Interviewer: How does a small binder grip a surface where oily leucines and phenylalanines lie among positive charges and glycine-rich loops? That is the problem at this site on the hemoglobin-like protein YjbI from Hyphomicrobiales.

The target sequence: MNEVVQKGRSLYHELGGEEAIRRLVDIFYDIVEQDEDAAELHLLHRRGHGVAHSREEQFNYLCGFFGGPSYYVQKHGHSRLKEIHEHVAIGPELRDLWLKCMRQAVDKAELPERLQDLILRHFTFAAETTRNRE

The starting 81-residue minibinder: SLEEEIEELIEENKELVDELSDEEVKEIVKDNPKEIFKLLKENLGMDFDFDEEEAYYALQSMMQDPEKLKVLKIIVKKYLQ

Folding the sequences together gives this model.
């Protein structure tokens, strides 16, 4: 398709909209809660505002992140990752654990196959821009 | 760190942040995603090999974050110069 049509489309729409983002986030947090290897990330979320709160906040954030409705900005007036995940954006070990869990979630979320690597590279980019606050 | 580089870039180019509207930045990014992303990488010392579609989506994501949007305004202004 020509550049004009592609430039008008959002990744949010391409992934399947709100339903797809909700599914991805729910699977991600199920992994965080249940996977023994994710225990450090699970504990971090429990010490914060709790896992249920984090599910809703991450859903709200990712909708806007992929170019959909900016629910997080509508609720909080900003979308700064530092303030969203003040207990998560610490260092490379937690970043890698988050990405590992997200990769597993993407594998299970029934997203278009051609976009799975794209969104994982996109998450890696976002995590790198956050991690460098050390 | 990259965040420190972002903060420094914004502080050093504070006058450029207000020269373009959000809509002007969005249009230029949509028209020139790979070129804008390349300049972004050069100014921040990043090493990401994104094609045009990947660059567009990464920049679209950045526009949702007020601080990252300031970076994009600076980068787009530098691109136009």
């Amino acid at each position: 398709m020509n550049e004009v049509v592609q430039k008008g489309r959002s990744l949010y729409h391409e992934l399947g909209g709100e339903e797809a983002i909700r599914r991805l986030v729910d699977i991600f947090y199920d992994i965080v809660e249940q996977d023994e290897d994710a225990a450090e990330l699970h504990l971090l979320h429990r010490r914060g505002h709790g896992v249920a709160h984090s599910r809703e906040e991450q859903f709200n954030y990712l909708c806007g992140f992929f170019g959909g409705p900016s629910y997080y900005v509508q609720k909080h007036g900003h979308s700064r990752l530092k303030e969203i995940h003040e207990h998560v954006a610490i260092g490379p070990e937690l970043r890698d654990l988050w990405l590992k869990c997200m990769r597993q979630a993407v594998d299970k979320a029934e997203l278009p196959e051609r976009l799975q690597d794209l969104i994982l590279r996109h998450f890696t980019f976002a995590a790198e821009t956050t991690r460098n606050r050390e | 760190s990259l965040e420190e580089e972002i903060e420094e870039l914004i502080e050093e180019n504070k006058e450029l942040v207000d020269e373009l509207s959000d809509e002007e930045v969005k249009e230029i990014v949509k028209d020139n995603p790979k070129e804008i992303f390349k300049l972004l990488k050069e100014n921040l010392g990043m090493d990401f090999d994104f094609d045009e579609e990947e660059a567009y989506y990464a920049l679209q994501s950045m526009m949702q974050d007020p601080e990252k949007l300031k970076v994009l305004k600076i980068i787009v202004k530098k691109y136009l110069q």

Designer: Every structure and binding outcome here comes from computation, not experiment. Each round mutates the parent, meaning the best design so far.

Interviewer: Binder Q60, in helix 4, rests against target S10. Rate Q60K as positive, negative or null for affinity.

Designer: Strongly negative, by prediction. No reliable bound arrangement emerges. Lysine's charge or extra length may suit this loop poorly.

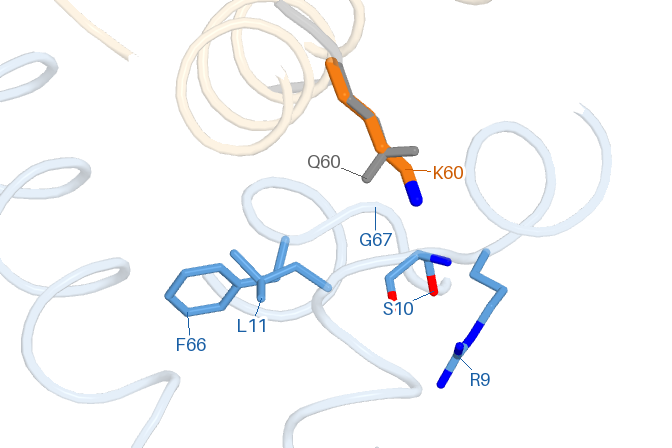
Q60K overlaid on the parent's pose near target S10 and G67, with the old side chain gray, the new one orange and target residues blue. Dashes in these pictures mark polar contacts in a single prediction; some don't hold up in repeat predictions, and the text doesn't count them.

Interviewer: Binder A58, also in helix 4, grazes target H122. Would A58I strengthen binding?

Designer: No, it is predicted to weaken, and the docking becomes uncertain. Isoleucine branches right beside the backbone, which may be awkward in this helix.

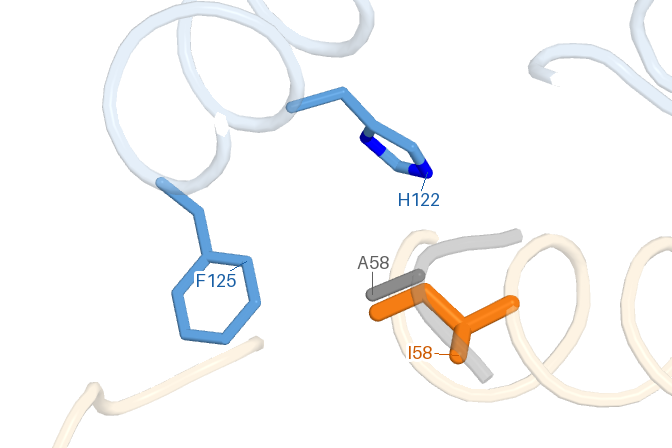
A58I beside target H122 and F125.

Interviewer: Binder E3, in helix 1, has no lasting target contact. Is E3D an upgrade or a downgrade?

Designer: Neither; a sideways move in the model. Aspartate meets target K82, and binder D65 hydrogen-bonds to the backbone of target S79, without evident benefit. The parent stays.

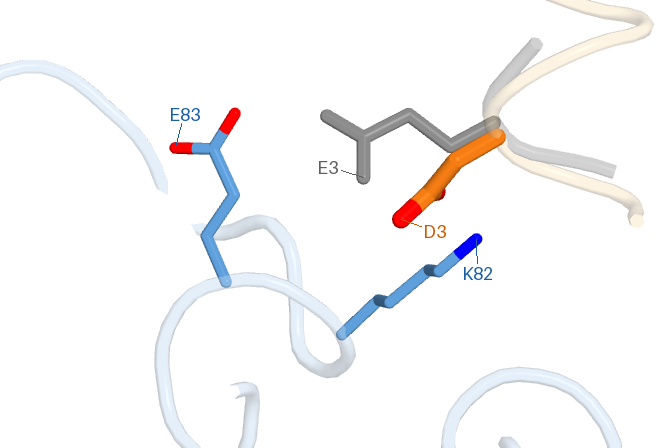
E3D near target K82 and E83, with the parent overlaid on the new pose.

Interviewer: Binder E54, in helix 4, touches target L118 and forms a salt bridge with target R121. How would you rate E54P?

Designer: Very negative for predicted affinity, with no dependable pose. Proline removes the charge and lacks the backbone hydrogen a helix needs; either could be responsible.

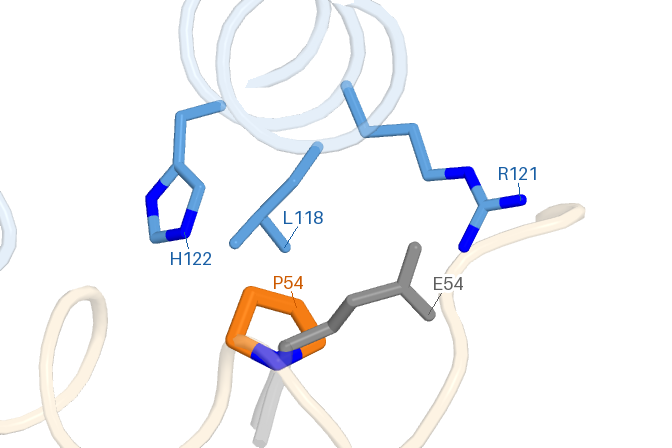
E54P with target L118, R121 and H122.

Interviewer: Binder P66, in helix 5, makes no consistent contact. If the binder carried P66D, would it hold tighter?

Designer: No, computed binding stays about the same, so proline remains. Aspartate forms a salt bridge with target R80, binder E67 forms one with target K82, and helix 1 gains contacts. Exposed ion pairs may barely repay the cost of shedding water.

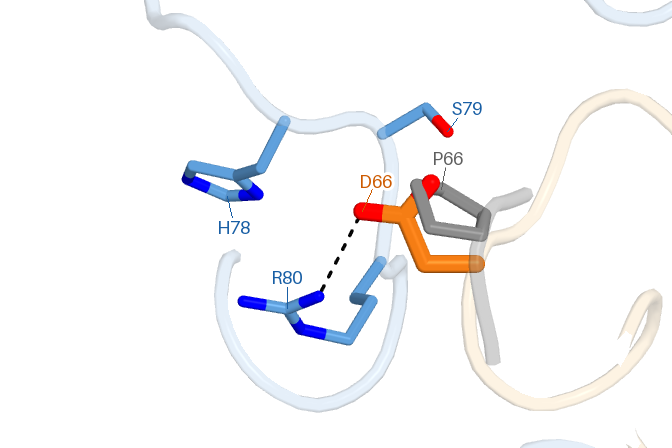
P66D with target H78, S79 and R80.

Interviewer: Binder K30, in helix 2, also lacks a regular partner. Upgrade or downgrade for K30Y?

Designer: Neither, the prediction says, and it is not kept. Tyrosine lies against target K7 and G8, perhaps too superficially to matter.

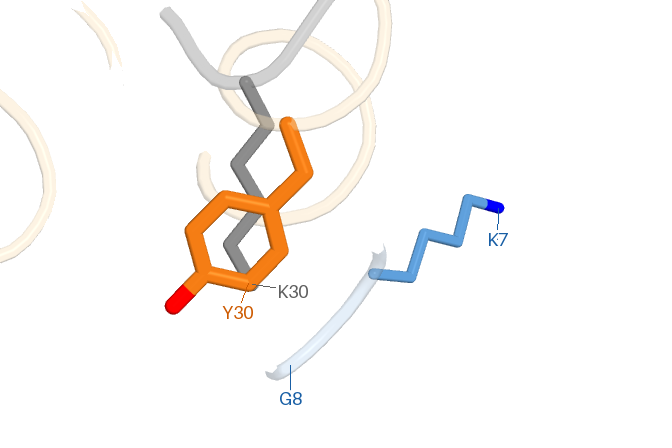
K30Y beside target K7 and G8.

Interviewer: Back to binder A58 and its glancing contact with target H122. Is A58L positive, negative or null?

Designer: Strongly positive for predicted affinity, and it becomes the parent. Leucine still only brushes target H122, while binder S1 gains contact with target K82, so the contacts hardly explain the gain. Leucine branches farther out than isoleucine and may add bulk that the helix accommodates better.

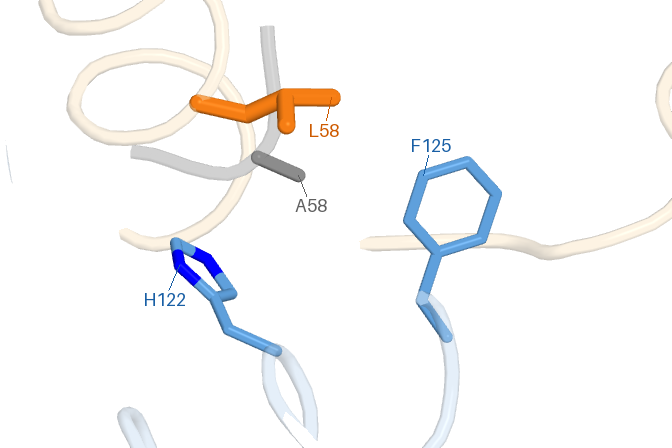
A58L beside target H122 and F125.

Interviewer: In this parent, L2 of helix 1 skims target F125 and T129. Would L2M strengthen binding?

Designer: No, expected binding is about unchanged, and leucine stays. Methionine settles against target F125, but one medium-sized hydrophobic side chain seems as useful as the other.

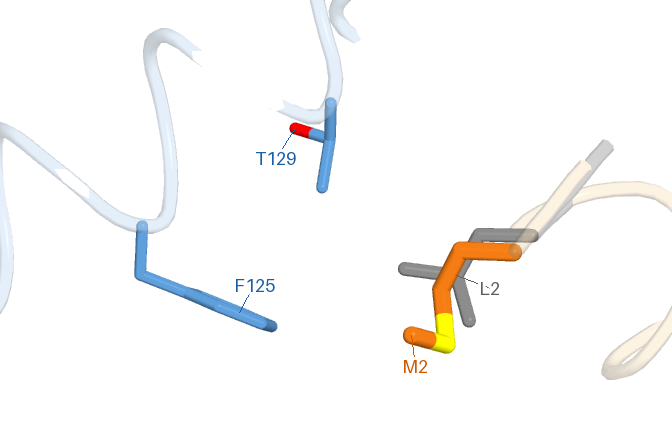
L2M with target F125 and T129.

Interviewer: Binder E3 now touches target R80 and K82 and hydrogen-bonds to the backbone of target L81 and K82. Is E3Y an upgrade or a downgrade?

Designer: A predicted downgrade. Tyrosine touches target K82 and T129, and binder L2 and L58 gain contacts, but glutamate's hydrogen bonds vanish. So do the salt bridge from binder E7 to target R80 and contacts made by binder S1 and F50. The new packing probably cannot replace that polar network.

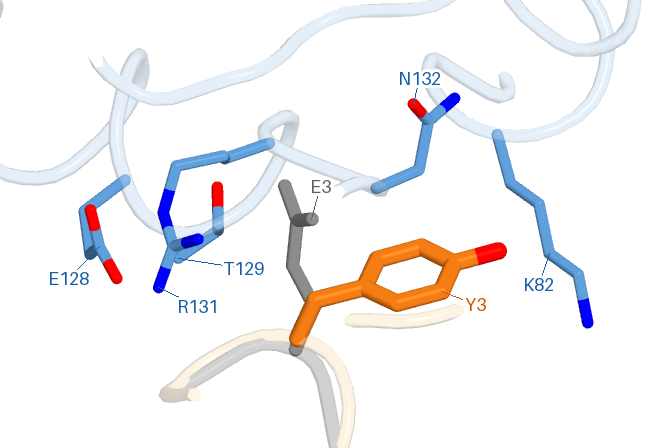
E3Y near target K82 and T129, with the parent overlaid on the new pose.

Interviewer: Binder F50 sits in a loop against target R121, H122 and F125. Rate F50L.

Designer: Sharply negative in the prediction, which finds no convincing complex. Leucine is hydrophobic too, so this patch probably needs the broad, flat ring.

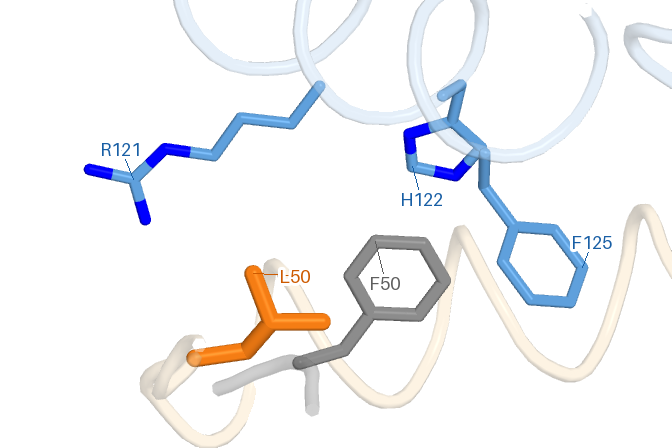
F50L with target R121, H122 and F125.

Interviewer: Binder Y57, in helix 4, nestles against target S10, L11 and L118. Would binding get stronger with Y57L?

Designer: No, it is expected to weaken greatly, and the binder cannot be placed with confidence. Tyrosine spans two separate stretches of the target chain, which leucine may be too short to do.

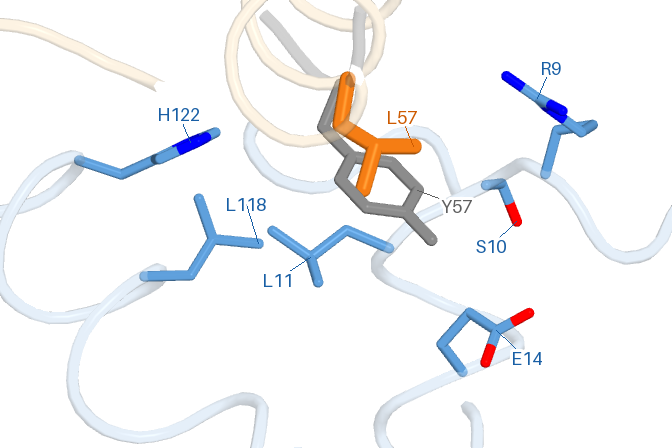
Y57L with target S10, L11, E14 and L118.

Interviewer: Binder E67, in helix 5, makes a salt bridge with target R80. Is E67F a step up or down?

Designer: Sideways, as modelled, so glutamate stays. The ring lies against target R80, and helix 4 gains contacts while binder S1 loses its own. Arginine can partner either acids or aromatic rings, which may make this an even trade.

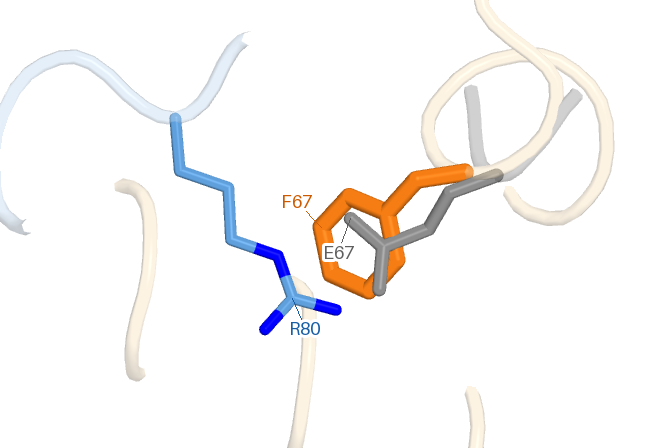
E67F beside target R80.

Interviewer: Binder Q64, in helix 4, touches target G67, and its backbone hydrogen-bonds to target S70. Positive, negative or null for Q64T?

Designer: Positive, by prediction, and it joins A58L in the parent. Threonine keeps those contacts and adds a hydrogen bond to the backbone of target G64. Binder Y56, Q60 and P66 also gain contacts with target G8, G67 and V73, respectively. A short side chain with a hydroxyl probably fits closer to the backbone that glycines leave exposed.

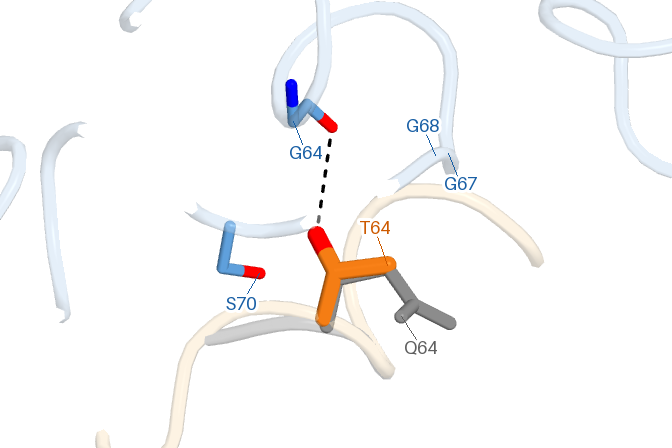
Q64T with target G64, G67, G68 and S70.

Interviewer: Binder S1, at the chain's tip, now only just reaches target K82. Would S1N tighten binding?

Designer: Yes, predicted binding gets stronger, and S1N is carried forward. Asparagine rests against target K82, and binder T64 gains another hydrogen bond to target S70. The longer polar side chain may help seat this end, though the link to that other bond is unclear.

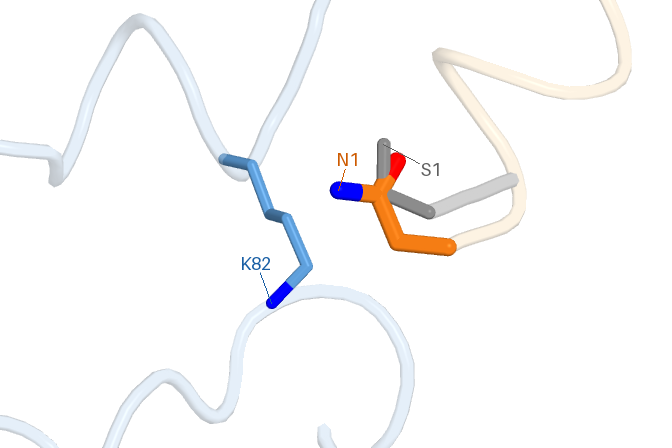
S1N beside target K82.

Interviewer: Binder F50 again lies against target R121, H122 and F125. Is F50E an upgrade or a downgrade?

Designer: A large computed downgrade. Glutamate scarcely reaches target R121, and binder K30, F48 and E54 each lose a contact. As with leucine, the missing ring is the likely cause, and a charge opposite to arginine's does not compensate.

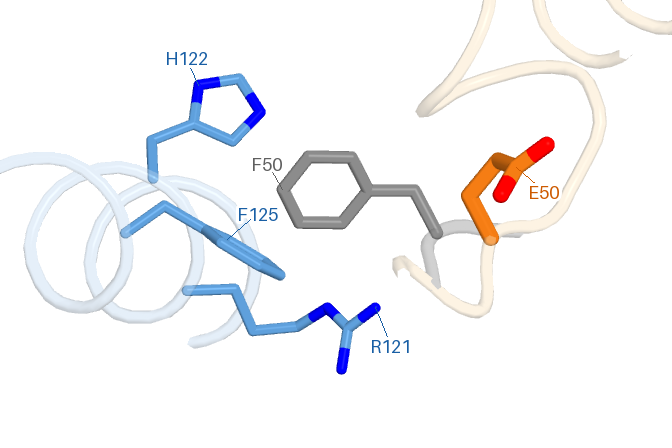
F50E with target R121, H122 and F125.

Interviewer: Binder E53, in helix 4, forms a salt bridge with target R114 and leans on target L118. How do you rate E53Y?

Designer: Strongly negative for modelled affinity. Tyrosine still touches target L118, but the salt bridge is gone. Binder S61 gains contacts with target F65 and F66, while binder Q60 loses its hydrogen bond to target G67. Charge pairing seems to matter more here than bulk.

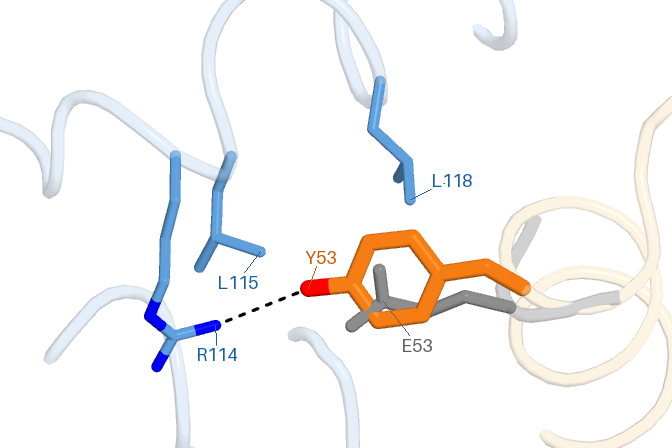
E53Y with target R114, L115 and L118.

Interviewer: Which design comes out best overall?

Designer: S1N/A58L/Q64T, which is predicted to bind far better than the start, with a confidently modelled interface.

Its sequence: NLEEEIEELIEENKELVDELSDEEVKEIVKDNPKEIFKLLKENLGMDFDFDEEEAYYLLQSMMTDPEKLKVLKIIVKKYLQ

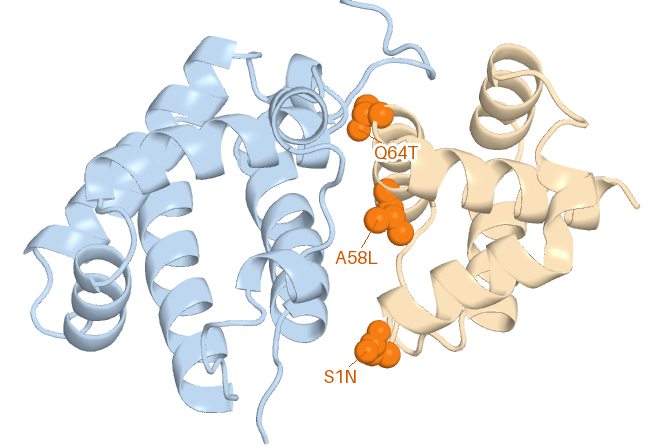
The whole final complex, with the target pale blue, the binder pale orange and the S1N/A58L/Q64T side chains as orange spheres.

Interviewer: So what does this target want from a binder?

Designer: The predictions favor aromatic rings with acids alongside. Binder F50 covers target R121, H122 and F125, and binder Y57 spans target S10, L11 and L118. Binder E53 and E54 pair with target R114 and R121.

Around that core, they favor leucine at binder position 58, next to target H122, and polar side chains facing the target's exposed backbone. Binder Q60 and T64 serve the glycine-rich stretch, while binder N1 and E3 engage the region around target K82.

They disfavor losing either ring, replacing binder E3 or E53 with tyrosine, and giving helix 4 a proline at 54, isoleucine at 58 or lysine at 60. The swaps at binder positions 2, 30, 66 and 67 are tolerated, but their new contacts bring no clear gain in predicted binding.